User: My target is a bacterial acetylglutamate kinase, and the starting binder is a nanobody. What is this target, and which part of it does the nanobody cover?
Target sequence: MVSPELFADFAKDIFLMHRIGIRPVVIHGGGPQIGHWLERIGKESEFVDGRRVTDAETLEIAQMVLLGKVNSQIVTALNAFGPVAVGLSGTDATMLEVEPHGDALGFVGSVTKVNPALVNRTLANDMIPVVATIGADSEGQIYNINADDAATAIAQALGAEKLIFLSDVPGVLRDVDQPESLINKLTVDEALDLIEDGTIAGGMVPKVLGCISSLEHGVGSAHLIDGRVPHVLLLELLTSAGVGTMIMKGTR
Starting nanobody sequence: QVQLVESGGGLVQAGGSLRLSCAASGRTASILAVGWFRQAPGKEREFVAAIYWYERSTYYADSVKGRFTISRDNAKNTVYLQMNSLKPEDTAVYYCAAAKNNIGLTSSESYNYWGQGTQVTVSS

The predicted pose of the binder on its target:
Amino acid sequence: MVSPELFADFAKDIFLMHRIGIRPVVIHGGGPQIGHWLERIGKESEFVDGRRVTDAETLEIAQMVLLGKVNSQIVTALNAFGPVAVGLSGTDATMLEVEPHGDALGFVGSVTKVNPALVNRTLANDMIPVVATIGADSEGQIYNINADDAATAIAQALGAEKLIFLSDVPGVLRDVDQPESLINKLTVDEALDLIEDGTIAGGMVPKVLGCISSLEHGVGSAHLIDGRVPHVLLLELLTSAGVGTMIMKGTR
Amino acid sequence: QVQLVESGGGLVQAGGSLRLSCAASGRTASILAVGWFRQAPGKEREFVAAIYWYERSTYYADSVKGRFTISRDNAKNTVYLQMNSLKPEDTAVYYCAAAKNNIGLTSSESYNYWGQGTQVTVSS
């Protein structure tokens, strides 16, 4: 979240959703902010398939940025509208148990189990949980977790009605050069067909497969929306057409 | 539905090599990762190695690290396990498995589809 106007719109829209009875859970990363601080200390980042190779020093910076800066900014922005948000991390109450994400990325984690009790208790107290995506293994080693992976795992553990990804792309396009080719609704089988024929390619494939996996594990619908569009959450959730791509099981 | 068929098992002398293959068919676009597991008689099924279908990342159990290599050929929908420097304790039925979810790839419970298994026997 890099634009002050979009950040303010996001916080206000989340608060509004909370006020009308929706129970949002905000899951966030901080890749650009982590990158900024690594640059300031003169440390270059290596990326493999979009994931930052994370040694012990990089992990320390990631923890400080995610917990001390990004989480606090989101919580403070939400609490400008009332005392509703609480900052959490995936290490709190062992929420996110992890293992390494492969052998070559260092302290990048893959979720092995979600313990949702703290999130559920927070929601039951009419609060908005804001979760930084770090977790720990059984030996207490901390790992940074990709925010999309964490959101997918948490949504499944909660049986969330909706899983919503805000990104810098409009959704699934039939032609990446044609904005009007945006597909507003896909079934799981249609999404798989588009992966098989190459329409969905590159980094979009794991994201769509994450949506499909969530739907097969109890999540009601998954949405890919452009975080650069003002009020995009309200537009997607409260209008019949929406502004992004919704993926759903079966016939709806 | 994804079907998985293992091949390449057999009898080999200690210090030898085998290459296992796992051929996937059906709705293979839905696969996020493929793993190899093994089960020796009277023991629990244990994780051996995994590879992500759309990423370069791989995993290895500590007991096989440096000796086994997992790889994939997406054009053939096939995953390979190259097993070098084999030891008698590597003797087991080897299973490939495919996951449609990225949660807990070292746990057998996380895999949705399983092959029938192929026997690997390493004699001393």

Model: It is an enzyme of arginine biosynthesis that phosphorylates N-acetylglutamate. Both chains are numbered sequentially as shown, not by an antibody scheme. In the starting model, the nanobody's CDR1 lies over a target helix containing Asp189, Leu192, Asp193 and Glu196. CDR2 reaches the target's Asp49 and Arg51, the stretch from Glu99 to Asp103, and Leu209. CDR3 covers the target's Val111, Thr112, Ala153 and Gln156, and ends near Glu216 and His217. The site is therefore mixed, with many acidic groups among greasy patches. All structures and effects here are computed from modelled interfaces; none is measured by experiment.

User: Start with CDR3. What does the mutation I103R do?

Model: I103R is predicted to be advantageous, so this mutant becomes the parent. Ile103 packs against the target's Val111, Thr112 and Ala153. Arg103 keeps only the Ala153 contact but adds a hydrogen bond to the target's Gln156. A likely reason is that a long, polar side chain can use Gln156, which isoleucine cannot.

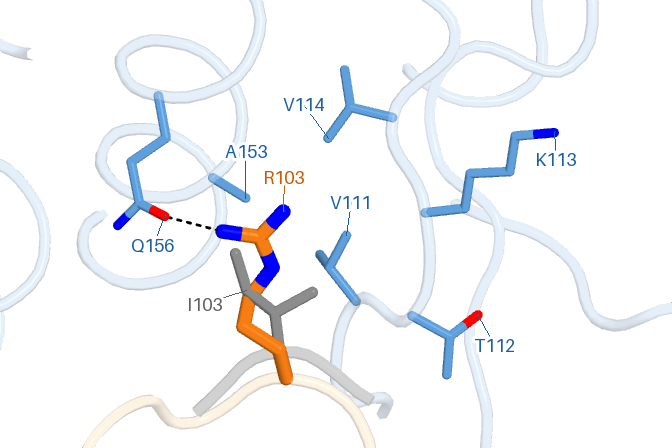
I103R, with the old side chain in gray, the new one in orange and target residues including Val111, Ala153 and Gln156 in blue. Dashes in these pictures mark polar contacts in a single prediction; the description keeps to bonds found in a majority of the models.

User: In CDR1, what about S30E?

Model: S30E is predicted to be damaging, and the parent stays as it is. Ser30 is a small side chain resting against the target's Leu192. Glu30 keeps that contact but brings its negative charge close to the target's Glu216. Repulsion between the two acids probably contributes.

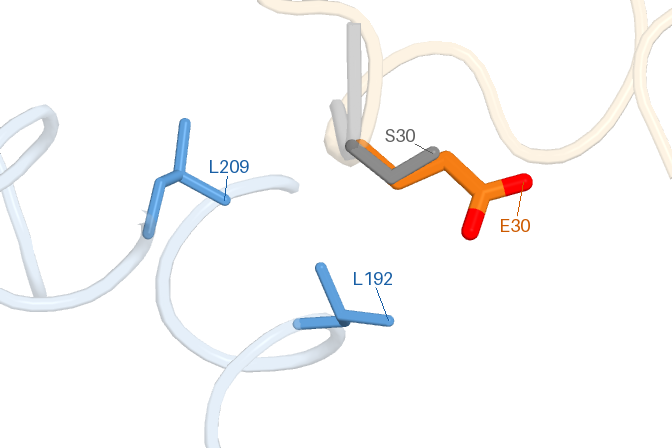
S30E in CDR1, shown with target residues Leu192 and Leu209.

User: And Y52L, in CDR2?

Model: Y52L is predicted to be strongly damaging, so it is not carried forward. Tyr52 packs against the target's His101 and hydrogen-bonds to both its side chain and its backbone. Leu52 still packs there but makes neither hydrogen bond. Losing the tyrosine's polar hydroxyl plausibly accounts for much of the drop.

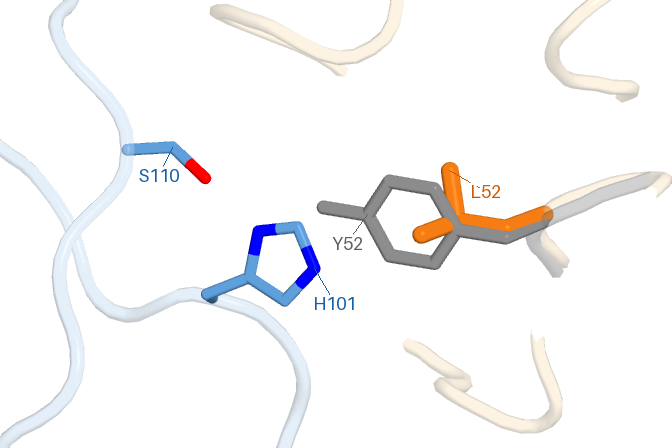
Y52L in CDR2, shown with target residues His101 and Ser110.

User: Position 103 is now arginine. What does R103L do?

Model: R103L is predicted to be damaging, and Arg103 stays in the parent. Leu103 packs against the target's Val111 but gives up both the Ala153 contact and the hydrogen bond to Gln156. As with the original isoleucine, a greasy side chain finds a greasy neighbour yet ranks below arginine, which suggests that the polar contact matters more here.

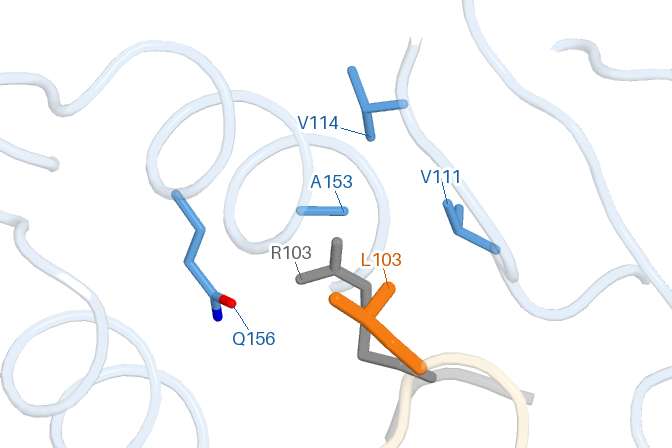
R103L in CDR3, shown with target residues Val111, Val114, Ala153 and Gln156.

User: Back at position 52, what if the side chain is polar, as in Y52Q?

Model: Y52Q is also predicted to be strongly damaging, and the parent is unchanged. Tyr52's contacts with the target's His101 are known, but Gln52 has no reliably modelled position, so the contacts cannot explain the result. Glutamine does lack tyrosine's aromatic ring.

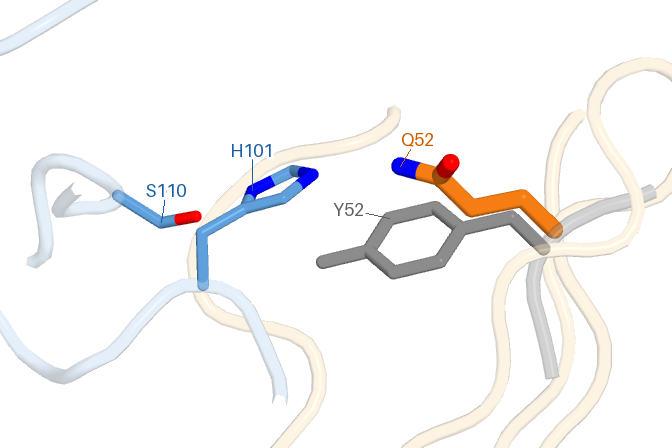
Y52Q in CDR2, shown with target residues His101 and Ser110.

User: What does R56Y do, also in CDR2?

Model: R56Y is predicted to be strongly damaging, so Arg56 remains. In the parent, Arg56 forms a salt bridge with the target's Asp49 and packs against it, while its backbone hydrogen-bonds to the same residue. Tyr56 keeps only the backbone bond. The missing positive charge opposite an aspartate is the probable reason.

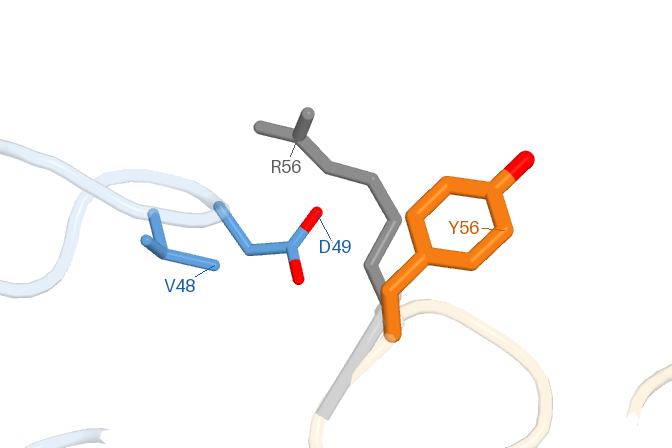
R56Y in CDR2, shown with target residues Val48 and Asp49.

User: In CDR1, how does L32W fare?

Model: L32W is predicted to be advantageous, and the mutant becomes the new parent. Leu32 packs against the target's Leu209. Trp32 keeps that contact and extends to the target's Pro206. The larger aromatic surface probably covers more of this greasy patch.

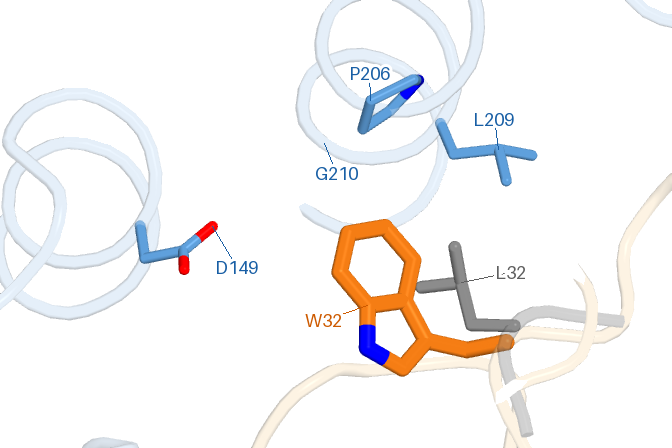
L32W in CDR1, shown with target residues Asp149, Pro206, Leu209 and Gly210.

User: What about the double mutant R56D+S57N, at neighbouring CDR2 positions?

Model: R56D+S57N is predicted to be damaging, and the parent is kept. Arg56's salt bridge with the target's Asp49 disappears, and Asp56 puts a second negative charge beside it, although the backbone hydrogen bond survives. Ser57 makes only marginal contact in the parent, whereas Asn57 hydrogen-bonds to the backbone of the target's His101. Charge repulsion at Asp49 is a plausible cause, but the two mutations are not separated.

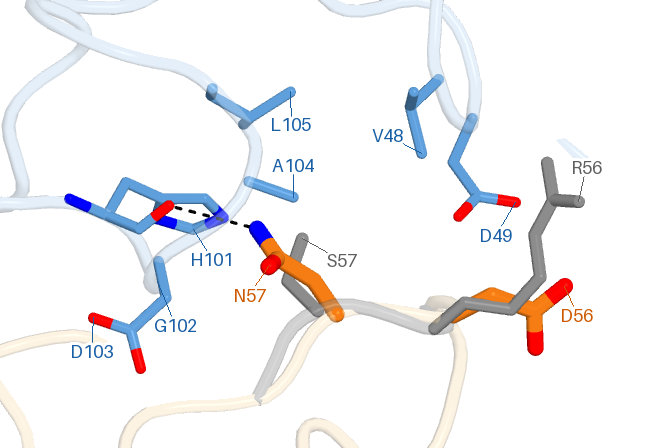
R56D+S57N in CDR2, shown with target residues Asp49, His101 and Asp103 among their neighbours.

User: In CDR3, what does K100R do?

Model: K100R is predicted to be tolerated, with essentially no change, so the parent stays. Lys100 forms a salt bridge with the target's Glu216, and so does Arg100. The positive charge is conserved, which fits the neutral result.

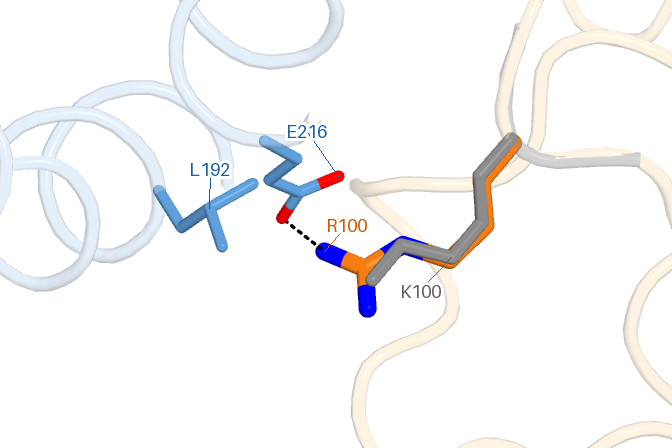
K100R in CDR3, shown with target residues Leu192 and Glu216.

User: What happens with Y59R+K100Q, one mutation in CDR2 and one in CDR3?

Model: Y59R+K100Q is predicted to be advantageous, and the double mutant becomes the parent. Tyr59 packs against the target's Pro100, Gly102 and Asp103. Arg59 keeps those contacts, adds packing on His101, forms salt bridges with the target's Glu99 and Asp103, and hydrogen-bonds to the backbone of Pro100. Meanwhile, Gln100 loses the salt bridge to the target's Glu216 and makes only a slight contact with Ser213. The nanobody's Lys65 also loses its salt bridge with Asp103. A positive charge between two acids is a likely benefit, but the pair was tested only together, so neither mutation can claim the gain.

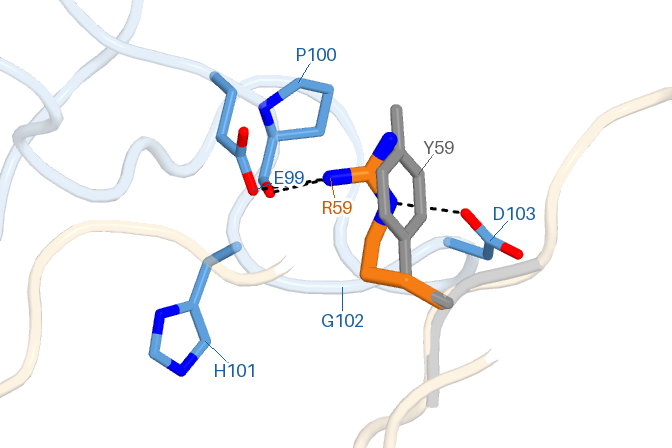
Y59R in CDR2, shown with target residues Glu99, Pro100, His101, Gly102 and Asp103.

User: Next in CDR3, what about N101R?

Model: N101R is predicted to be tolerated, about level with the parent, which is retained. Asn101 hydrogen-bonds to the target's Gln156 and Ser213 and packs against Ser213 and His217. Arg101 keeps the Gln156 bond and the His217 packing but loses Ser213. Nearby, the nanobody's Asn102 gains a hydrogen bond to the target's Ser110. These losses and gains may roughly cancel.

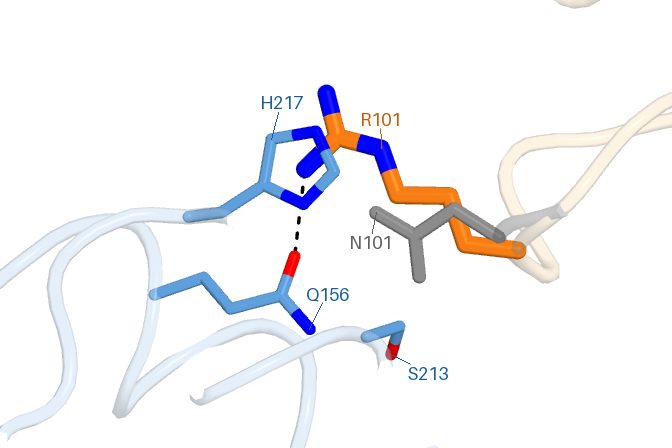
N101R in CDR3, shown with target residues Gln156, Ser213 and His217.

User: What does E55S do in CDR2?

Model: E55S is predicted to be damaging, so Glu55 stays. Glu55 sits uncomfortably near the target's Asp49, yet it forms a salt bridge with Arg51 and a hydrogen bond to His101. Ser55 retains only packing on Asp49. The neighbouring Arg56 also loses its contacts with Asp49 in this model. The short, uncharged serine probably cannot replace the link to Arg51.

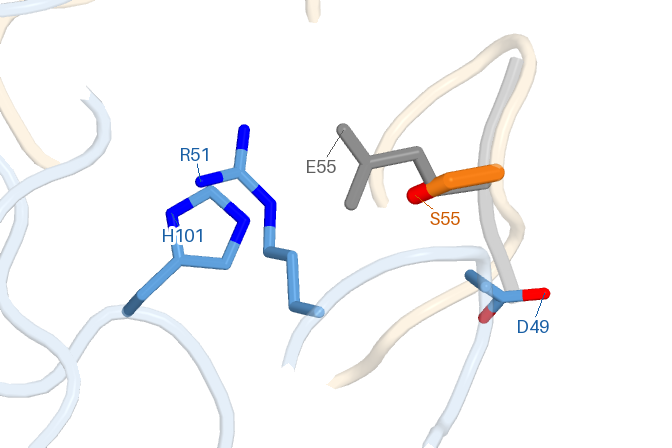
E55S in CDR2, shown with target residues Asp49, Arg51 and His101.

User: What about R27H+W32V, both in CDR1?

Model: R27H+W32V is predicted to be damaging, and the parent holds. Arg27 forms salt bridges with the target's Asp189, Asp193 and Glu196, hydrogen-bonds to the backbone of Asp189 and packs against Leu192. His27 has no steady contact with the target. Val32 only grazes Leu209, where Trp32 packs against both Pro206 and Leu209. Weaker charge pairing and a smaller greasy surface could each contribute, in shares that this mutant cannot reveal.

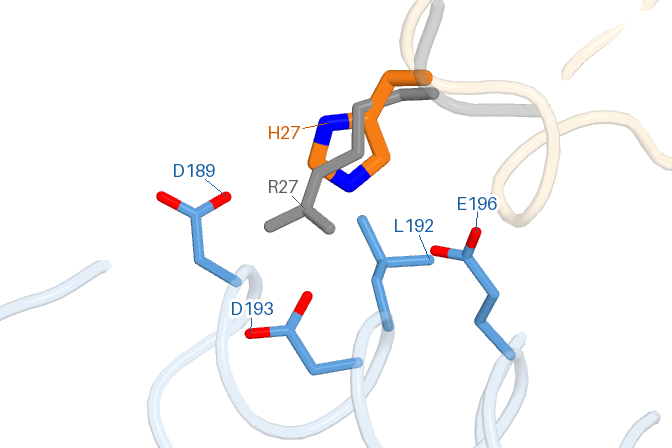
R27H in CDR1, shown with target residues Asp189, Leu192, Asp193 and Glu196.

User: And R27L+Y52M, which spans CDR1 and CDR2?

Model: R27L+Y52M is predicted to be strongly damaging, so the parent is unchanged. It removes Arg27, with its salt bridges to the target's acidic helix, and Tyr52, with its hydrogen bonds to His101 and Ser110. Neither Leu27 nor Met52 has a trustworthy modelled position, so the new contacts explain nothing, and the damage cannot be divided between the two.

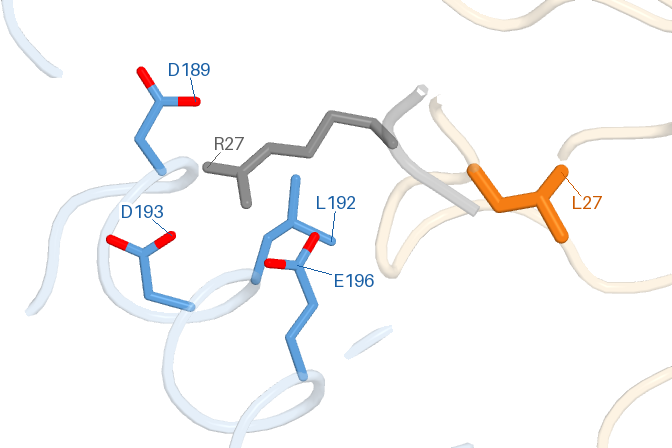
R27L, laid onto the earlier design's pose, shown with target residues Asp189, Leu192, Asp193 and Glu196.

User: The parent has changed since Y52L was first tried. What does Y52L do in the current one?

Model: Y52L is again predicted to be damaging, though less severely than before, and Tyr52 stays. In this parent, Tyr52 hydrogen-bonds to the target's Ser110 as well as to the side chain and backbone of His101. Leu52 keeps only the packing on His101. The lost polar contacts are again the likely reason; the contacts do not show why the drop is smaller.

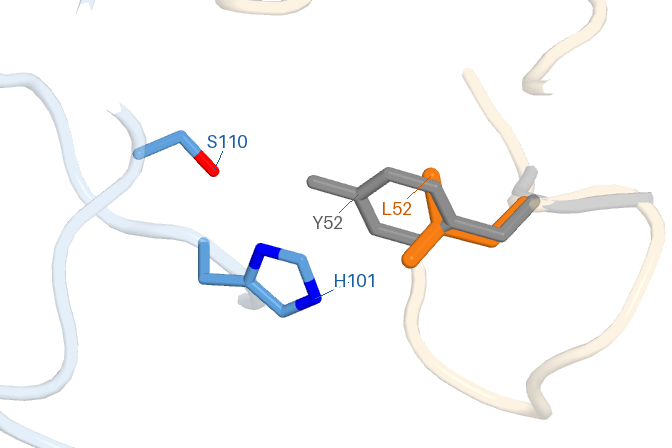
Y52L in the later parent, shown with target residues His101 and Ser110.

User: Which design is best overall, then?

Model: The best is the parent carrying I103R, L32W and Y59R+K100Q, which is predicted to be far better than the starting nanobody. Whether it really binds is unknown.
Final nanobody sequence: QVQLVESGGGLVQAGGSLRLSCAASGRTASIWAVGWFRQAPGKEREFVAAIYWYERSTRYADSVKGRFTISRDNAKNTVYLQMNSLKPEDTAVYYCAAAQNNRGLTSSESYNYWGQGTQVTVSS

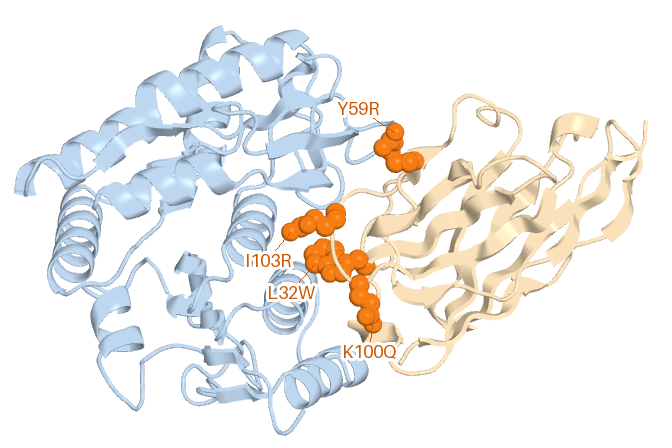
The whole final complex, with the target in pale blue, the nanobody in pale orange and the side chains that differ from the start as orange spheres.

User: What does this target want from a binder?

Model: The predictions favor matching each part of the site with its own chemistry. At position 52, they favor tyrosine, which packs against the target's His101 and hydrogen-bonds to it; leucine is damaging twice and glutamine once, while methionine is tested only alongside R27L. Opposite Asp49, they favor a positive charge at position 56: tyrosine is damaging, as is aspartate when paired with S57N. Glu55 is worth keeping for Arg51 and His101.

Position 103 favors arginine, which reaches Gln156, over isoleucine or leucine. Position 32 favors a broad aromatic side chain against Pro206 and Leu209; tryptophan outranks leucine, but valine is tested only with R27H. Arg27 suits the acidic helix around Asp189, Asp193 and Glu196, though its replacements always come with a second mutation.

Arg59 looks well placed between Glu99 and Asp103, but its benefit is shown only together with Gln100. Positions 100 and 101 seem more forgiving, since K100R and N101R are both tolerated. What the predictions advise against is adding negative charge near the target's Glu216, as S30E does, or near Asp49, and trading Tyr52 for a side chain that can only pack.